# Substitutions in a nanobody against the Paenibacillus nitrite reductase small subunit

Target, the nitrite reductase (NAD(P)H) small subunit: MQATDMEGYQQIGRTADFPRRLGKTVRIGTIELAVFQTTEGEIFALENRTPHPKGGTLAEAIVSGRSIYCPMRDLKIDLASGRVQEPDTGRAQVYPVTVEGGQVYVKVKT

Starting nanobody (VHH): QVQLVESGGGLVQAGGSLRLSCTASGRISDDYLMAWFRQAPGKEREFLATVEWGDGVTYYMDSVKGRFTISRDKGKNTVYLQMDSLKPEDTAVYYCTAILLGGPTEKYWGQGTQVTVSS

Co-folded model of the target and the binder:
Amino acid sequence: MQATDMEGYQQIGRTADFPRRLGKTVRIGTIELAVFQTTEGEIFALENRTPHPKGGTLAEAIVSGRSIYCPMRDLKIDLASGRVQEPDTGRAQVYPVTVEGGQVYVKVKT
Amino acid sequence: QVQLVESGGGLVQAGGSLRLSCTASGRISDDYLMAWFRQAPGKEREFLATVEWGDGVTYYMDSVKGRFTISRDKGKNTVYLQMDSLKPEDTAVYYCTAILLGGPTEKYWGQGTQVTVSS
Repeated sequence: MQATDMEGYQQIGRTADFPRRLGKTVRIGTIELAVFQTTEGEIFALENRTPHPKGGTLAEAIVSGRSIYCPMRDLKIDLASGRVQEPDTGRAQVYPVTVEGGQVYVKVKT
Repeated sequence: QVQLVESGGGLVQAGGSLRLSCTASGRISDDYLMAWFRQAPGKEREFLATVEWGDGVTYYMDSVKGRFTISRDKGKNTVYLQMDSLKPEDTAVYYCTAILLGGPTEKYWGQGTQVTVSS
């Protein structure tokens, strides 16, 4: 049952491979992800592109709680939804993540 | 409310060093992200470095990595920017920022301190 629930998931590493305060870039084919781990151990994957009109990568954002702050674009982004905190606007694409046996999987098929 | 006062700017020869200080009035909780920015004449404001107030985790832009060091001293309610191997292109007004990453984002800026690096 659990094995069939992993359709479309790709293994991207172990939980220990992901720092707790900083993002890490992960590339899967043509998709580039920014992967974050919170201080509580939760792991999130977003596209590695800010939703800001000037663009930029998102992996350098700083984790705080279940949000990240992108200092390059001065945006705070919710990791679960990808939504930018008001009054700013925008949304980064979020990819589902699951952790089994210390291994991190991300679903990259839409 | 947080008020920030920068100090330590001035004129320095290329290759020299300066240490900027930013002292906060009021309580800085562990939820704050403290940062340094700079703005040279005619340019956009540039992010340089940040430190999490609570656990001291730091991040640096490539343009200053290896030359600048951000740190904080909770006992003095102060964040520092140590700037080494200064270049004329480091000439700018340097700003300290306190950012509360809680519910609504709260951002506080200092008024800035001038750094001028002569060749």

The site combines target strand residues, including R21, L22, I62, Y69, D74 and K76, with loops carrying K54, E60, P71, M72 and Q85. In the starting design, binder CDR2 faces target R21, L22 and I62, while CDR3 lies along target Y69, D74, K76 and Q85. Binder L33 in CDR1 rests on target I62 and Y69, and framework residues E44, F47 and M61 meet target K54, P71 and M72, respectively.

All structures and binding outcomes here are computed, not measured. Numbering is sequential along each chain, and residues belong to the binder unless marked as the target's. Each candidate is built on and compared with the reference, the best design so far.

## Candidate 1: D55S/K107P

D55 in CDR2 forms a salt bridge with target R21, and K107 in CDR3 forms one with target D74. The D55S/K107P variant is predicted to bind worse, so the starting design remains the reference. No reliable pose emerges. Losing both charge pairs could explain the result, as could proline's restriction of the backbone.

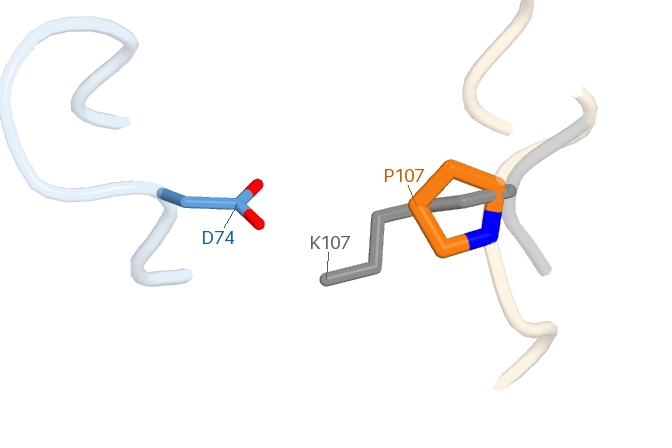
K107P laid onto the reference pose near target D74, with the old side chain gray, the new one orange and the target blue. These views use one predicted model apiece and draw its polar contacts as dashes; some don't hold up in repeat predictions, and the text doesn't count them.

## Candidate 2: V57K/L101R

V57 in CDR2 has no consistent contact, while L101 in CDR3 sits against target Y69. The computed binding call is weakened relative to the reference. The variant's placement is uncertain, but arginine may be a poor replacement for leucine on the aromatic ring, especially near target R21 and K76.

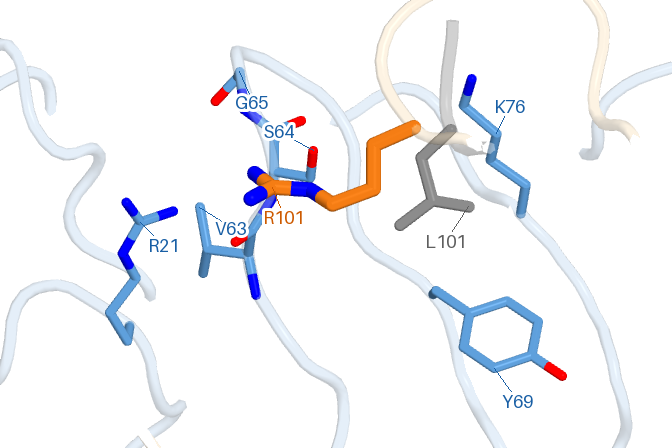
L101R laid onto the reference pose, with target R21, S64, Y69 and K76.

## Candidate 3: D55E

This substitution lengthens the CDR2 acid that pairs with target R21. In predicted standing, it roughly matches the reference and is not carried forward. E55 holds no steady contact, which suggests that this salt bridge contributes little in the starting design.

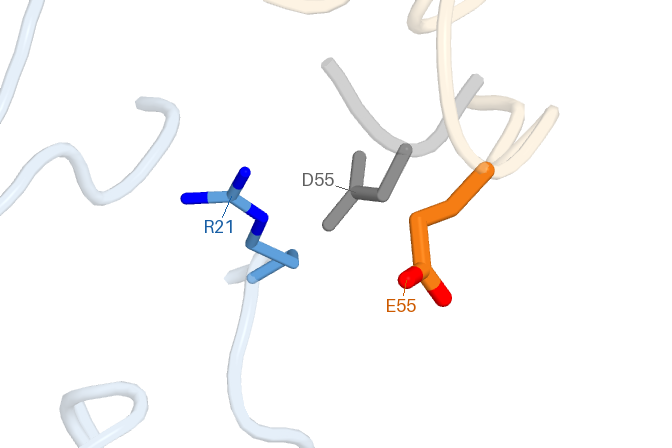
D55E beside target R21.

## Candidate 4: D55M/L101K

Methionine replaces the acid facing target R21, and lysine replaces the leucine on target Y69. The variant is a drop, with weaker binding predicted. Its contacts cannot be assigned with confidence. Since D55E loses its bridge at little cost, suspicion falls on the charge at 101, though neither substitution is isolated.

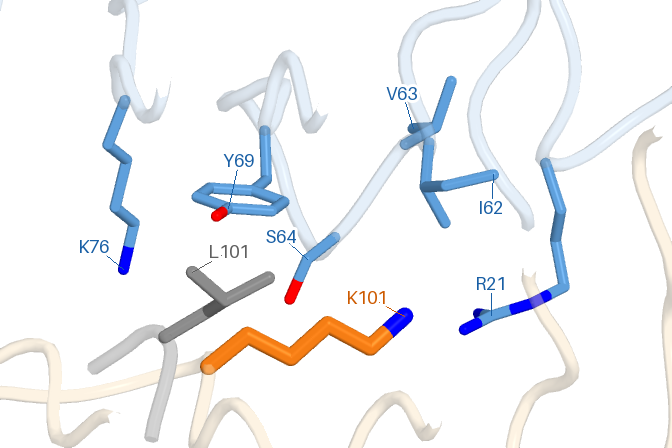
L101K among target R21, I62, S64, Y69 and K76.

## Candidate 5: V57E/Y59R/P104R

In CDR2, V57 has no regular partner and Y59 lies on target L22 and I62. P104 in CDR3 grazes target Q85. When the set is modeled, the complex is essentially unaffected, and the reference stays.

E57 now meets target L22, R59 contacts target L22 and E60, and R104 still only brushes target Q85. The new contacts may offset the one lost with target I62.

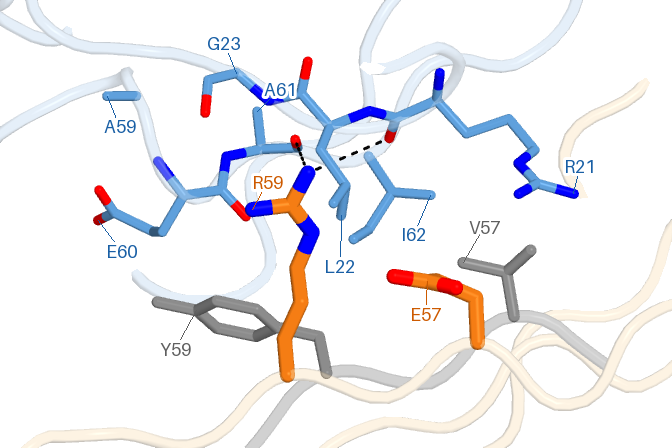
Y59R and V57E with target L22, E60 and I62.

## Candidate 6: I99V/G102L/T105S

In CDR3, I99 leans on target Y69, the G102 backbone hydrogen-bonds to target K76, and T105 bonds to target Q85 through both backbone and side chain. Predicted affinity is compromised, and the set is discarded. There is no dependable pose to inspect. A bulky leucine in place of flexible glycine might distort the loop, but the three effects cannot be separated.

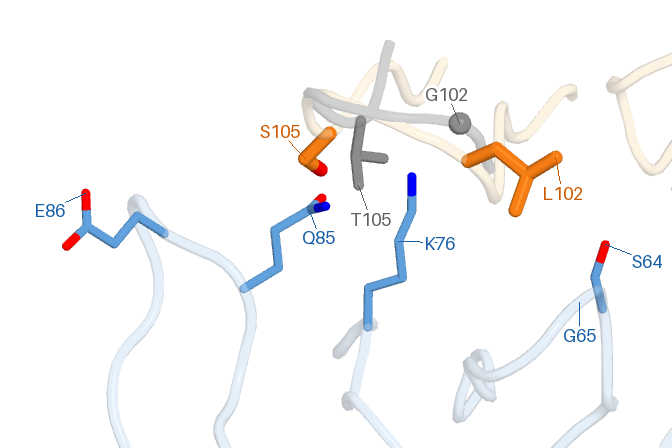
T105S and G102L near target S64, K76, Q85 and E86.

## Candidate 7: L101S/G102V

These substitutions alter the leucine against target Y69 and the glycine bonded to target K76. This variant is expected to bind worse than the reference, and its position on the target is unresolved. Serine offers less nonpolar surface and valine restricts the backbone, so either could unsettle CDR3.

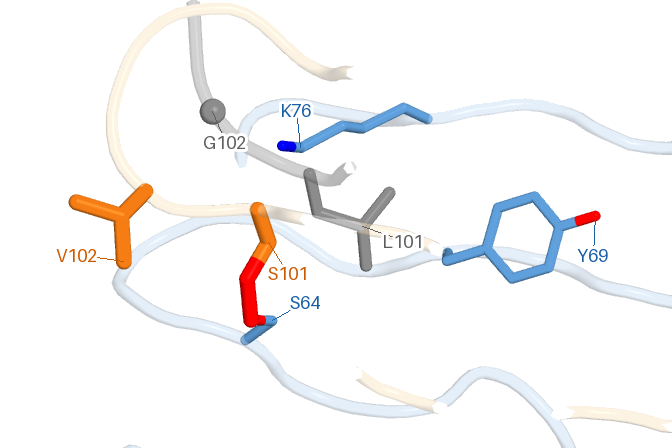
L101S and G102V with target S64, Y69 and K76.

## Candidate 8: E52L/I99V

E52 in CDR2 makes a salt bridge with target R21, and I99 contacts target Y69. The computed call is improved binding, and E52L/I99V becomes the reference.

L52 lies against target R21, V99 keeps the contact with target Y69, and T50 gains one with target P71. Arginine has a hydrocarbon stem as well as a charged tip, and leucine may suit that stem. The smaller valine may also let the surfaces settle together, so neither substitution takes sole credit.

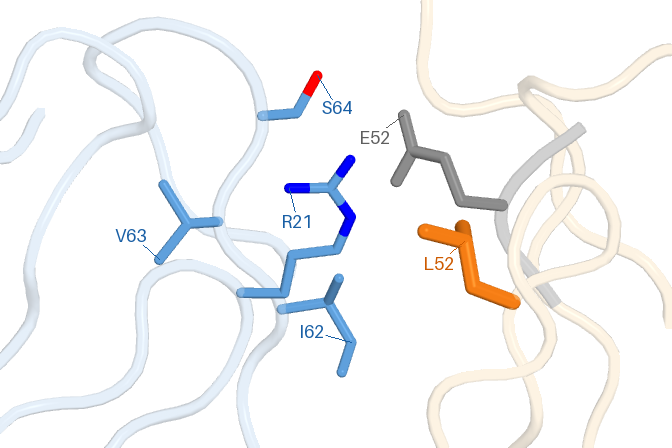
E52L with target R21, I62, V63 and S64.

## Candidate 9: L101P

In the new reference, L101 nestles against target S64 and Y69, and its backbone hydrogen-bonds to target K76. L101P underperforms the reference by a wide margin in the prediction and yields no trustworthy pose. Proline shortens the side chain's reach, removes the backbone NH and constrains the loop, any of which could disrupt these contacts.

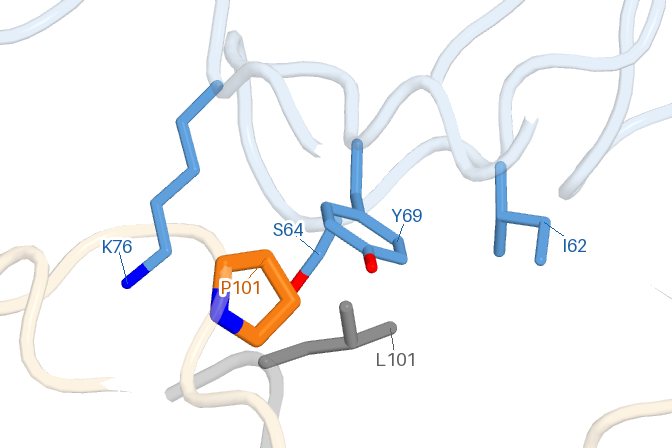
L101P with target I62, S64, Y69 and K76.

## Candidate 10: P104W

P104 in CDR3 now has no persistent target contact. The P104W variant is a keeper, predicted to bind better, and becomes the reference.

W104 only skims target K76, while Y59 gains a contact with target A59. So light a touch does not readily explain the gain. Removing proline may allow a better loop conformation.

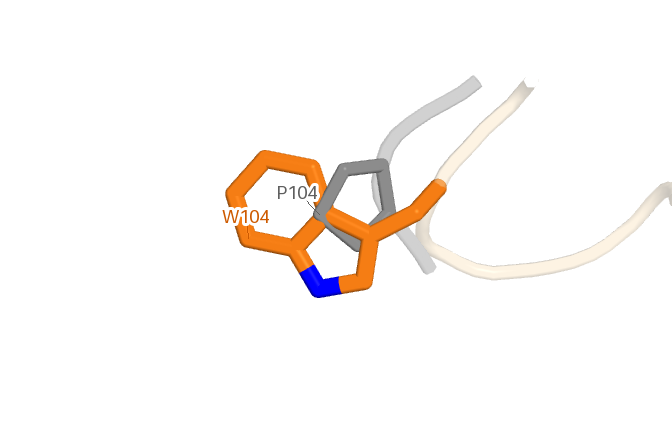
P104W, with no target residue close enough to be drawn.

## Candidate 11: T50N

T50 in CDR2 rests on target P71. When T50N is modeled, the complex is strongly destabilized, and the substitution is rejected. With no credible pose, the reason is an inference: threonine's methyl group probably suits the nonpolar proline ring better than asparagine's amide does.

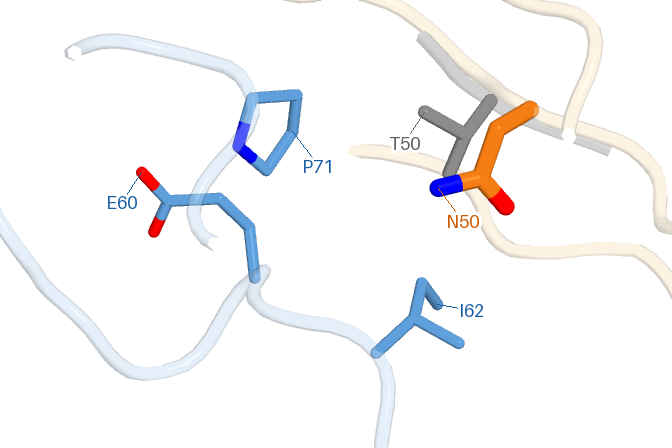
T50N near target E60, I62 and P71.

## Candidate 12: L52Y/T58A

In CDR2, L52 contacts target R21 and I62, and T58 just reaches target L22. Predicted affinity is severely compromised, so the reference holds. The binding geometry is uncertain. Tyrosine may be hard to accommodate in this setting, or T58 may support the shape of CDR2 despite its slight contact.

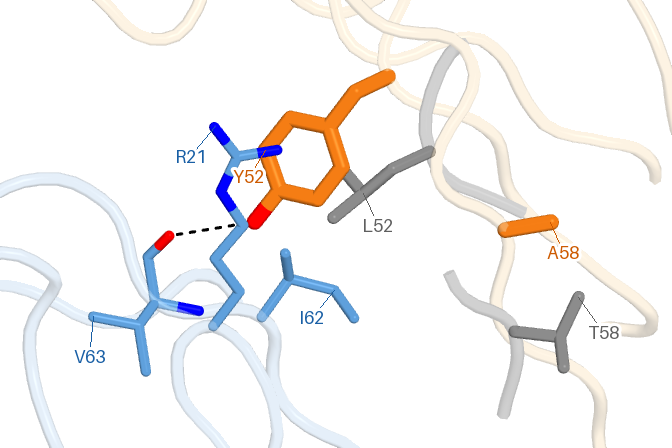
L52Y and T58A with target R21, I62 and V63.

## Candidate 13: L52Y/V57S/T58A

The same pair is joined by a substitution at V57, which in the reference sits on target L22. This variant is predicted to bind far worse and is set aside.

Y52 touches target R21 but not I62, S57 and A58 have no stable contacts, and T50 loses target P71. Losses spread this widely suggest that CDR2 sits differently as a whole.

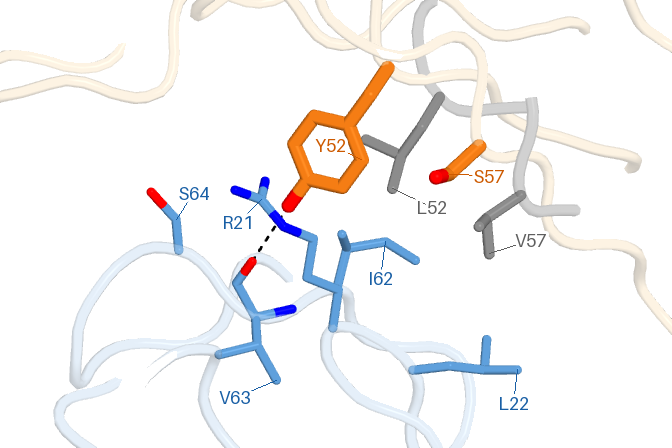
L52Y and V57S with target R21, L22 and I62.

## Candidate 14: G102S/G103R

Neither CDR3 glycine holds a steady contact in the current reference. The computed binding call is improved, and G102S/G103R is carried forward.

S102 lightly touches target K76 and R103 finds no lasting partner, but W104 now lies against target Y69. The benefit may be indirect, with a less flexible loop holding the tryptophan on the target.

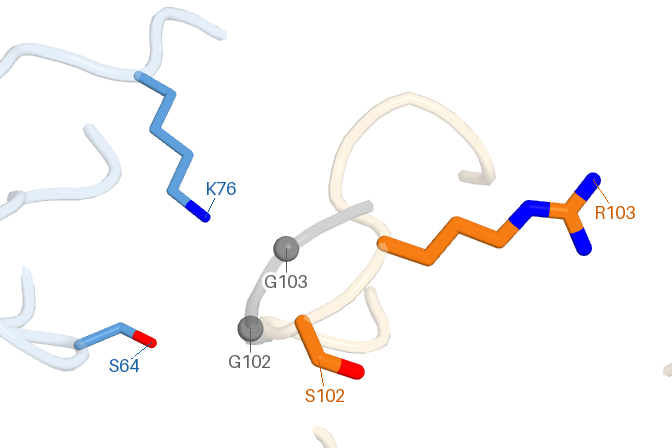
G102S and G103R near target S64 and K76.

## Candidate 15: L52E/V99I/W104P

This set restores three starting residues. In the reference, L52 contacts target R21 and I62, V99 meets target Y69, and W104 spans target Y69, K76, E86 and P87. The set falls far below the reference in predicted standing, and no convincing pose is found. S102 and R103 thus appear to need at least some of the earlier substitutions, plausibly including the tryptophan.

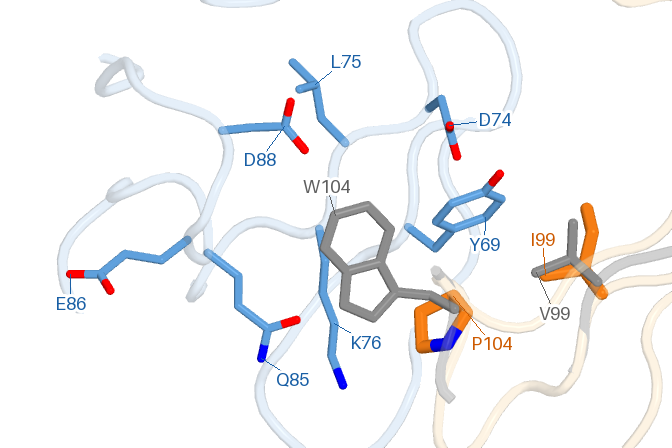
W104P and V99I with target Y69, D74, K76, Q85 and E86.

## Candidate 16: L52Y/V57S/Y59N

In CDR2, L52 lies on target R21 and I62, V57 on target L22, and Y59 on target A59 and E60. The variant is a keeper, with better predicted binding, and becomes the reference.

Y52 and S57 retain their predecessors' partners. N59 contacts target E60 and hydrogen-bonds to its backbone, and L101 extends to target I62. The new bond may help seat CDR2. Unlike candidate 13, this design keeps T58 and carries N59, S102 and R103, so the different fate of L52Y/V57S cannot be traced to one residue.

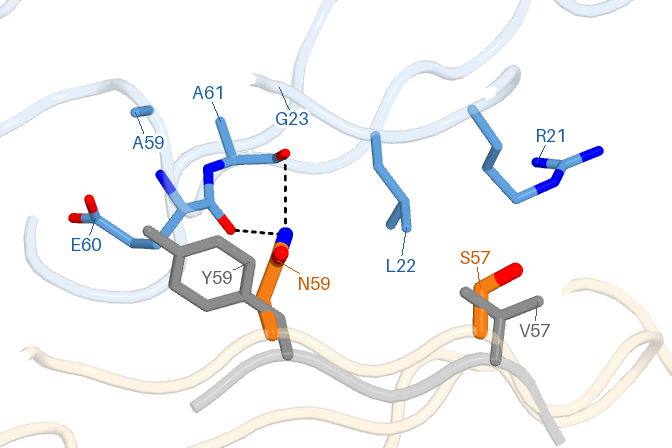
Y59N and V57S with target L22, A59 and E60.

## The resulting design

Candidate 16 is the best overall. It carries E52Y/V57S/Y59N/I99V/G102S/G103R/P104W, has a confidently modeled interface, and is predicted to bind far better than the start.

Final sequence: QVQLVESGGGLVQAGGSLRLSCTASGRISDDYLMAWFRQAPGKEREFLATVYWGDGSTNYMDSVKGRFTISRDKGKNTVYLQMDSLKPEDTAVYYCTAVLLSRWTEKYWGQGTQVTVSS

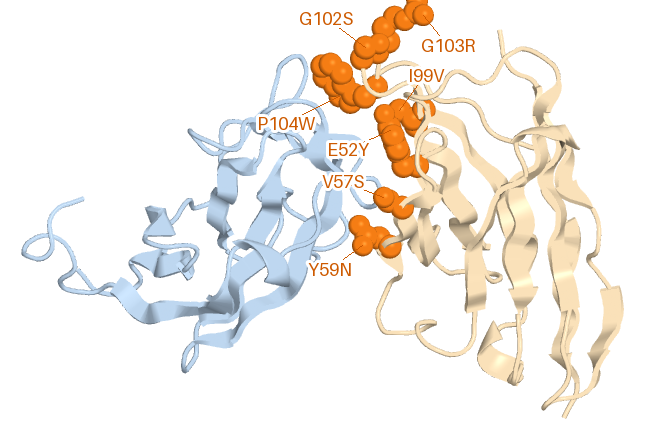
The whole final complex, with the target pale blue, the binder pale orange and side chains that differ from the start as orange spheres.

## What this target wants from a binder

The predictions favor nonpolar coverage of target I62 and Y69, supplied between them by L33, Y52, V99, L101 and W104. The tryptophan reaches target Y69 once S102 and R103 precede it. F47, T50 and M61 cover the patch around target P71 and M72, though only T50 is varied.

In CDR2, the favored designs place leucine or, in a suitable context, tyrosine at 52 against target R21. The best also has a small serine at 57 on target L22 and an amide at 59 bonded to the target E60 backbone. Salt bridges from E44 to target K54 and from D55 to target R21 persist, although the latter looks dispensable in the starting design.

The predictions most clearly disfavor proline at 101 and asparagine at 50. Charged or small polar residues at 101, leucine or valine at 102, T58A and K107P also warrant caution, though they appear only alongside other substitutions.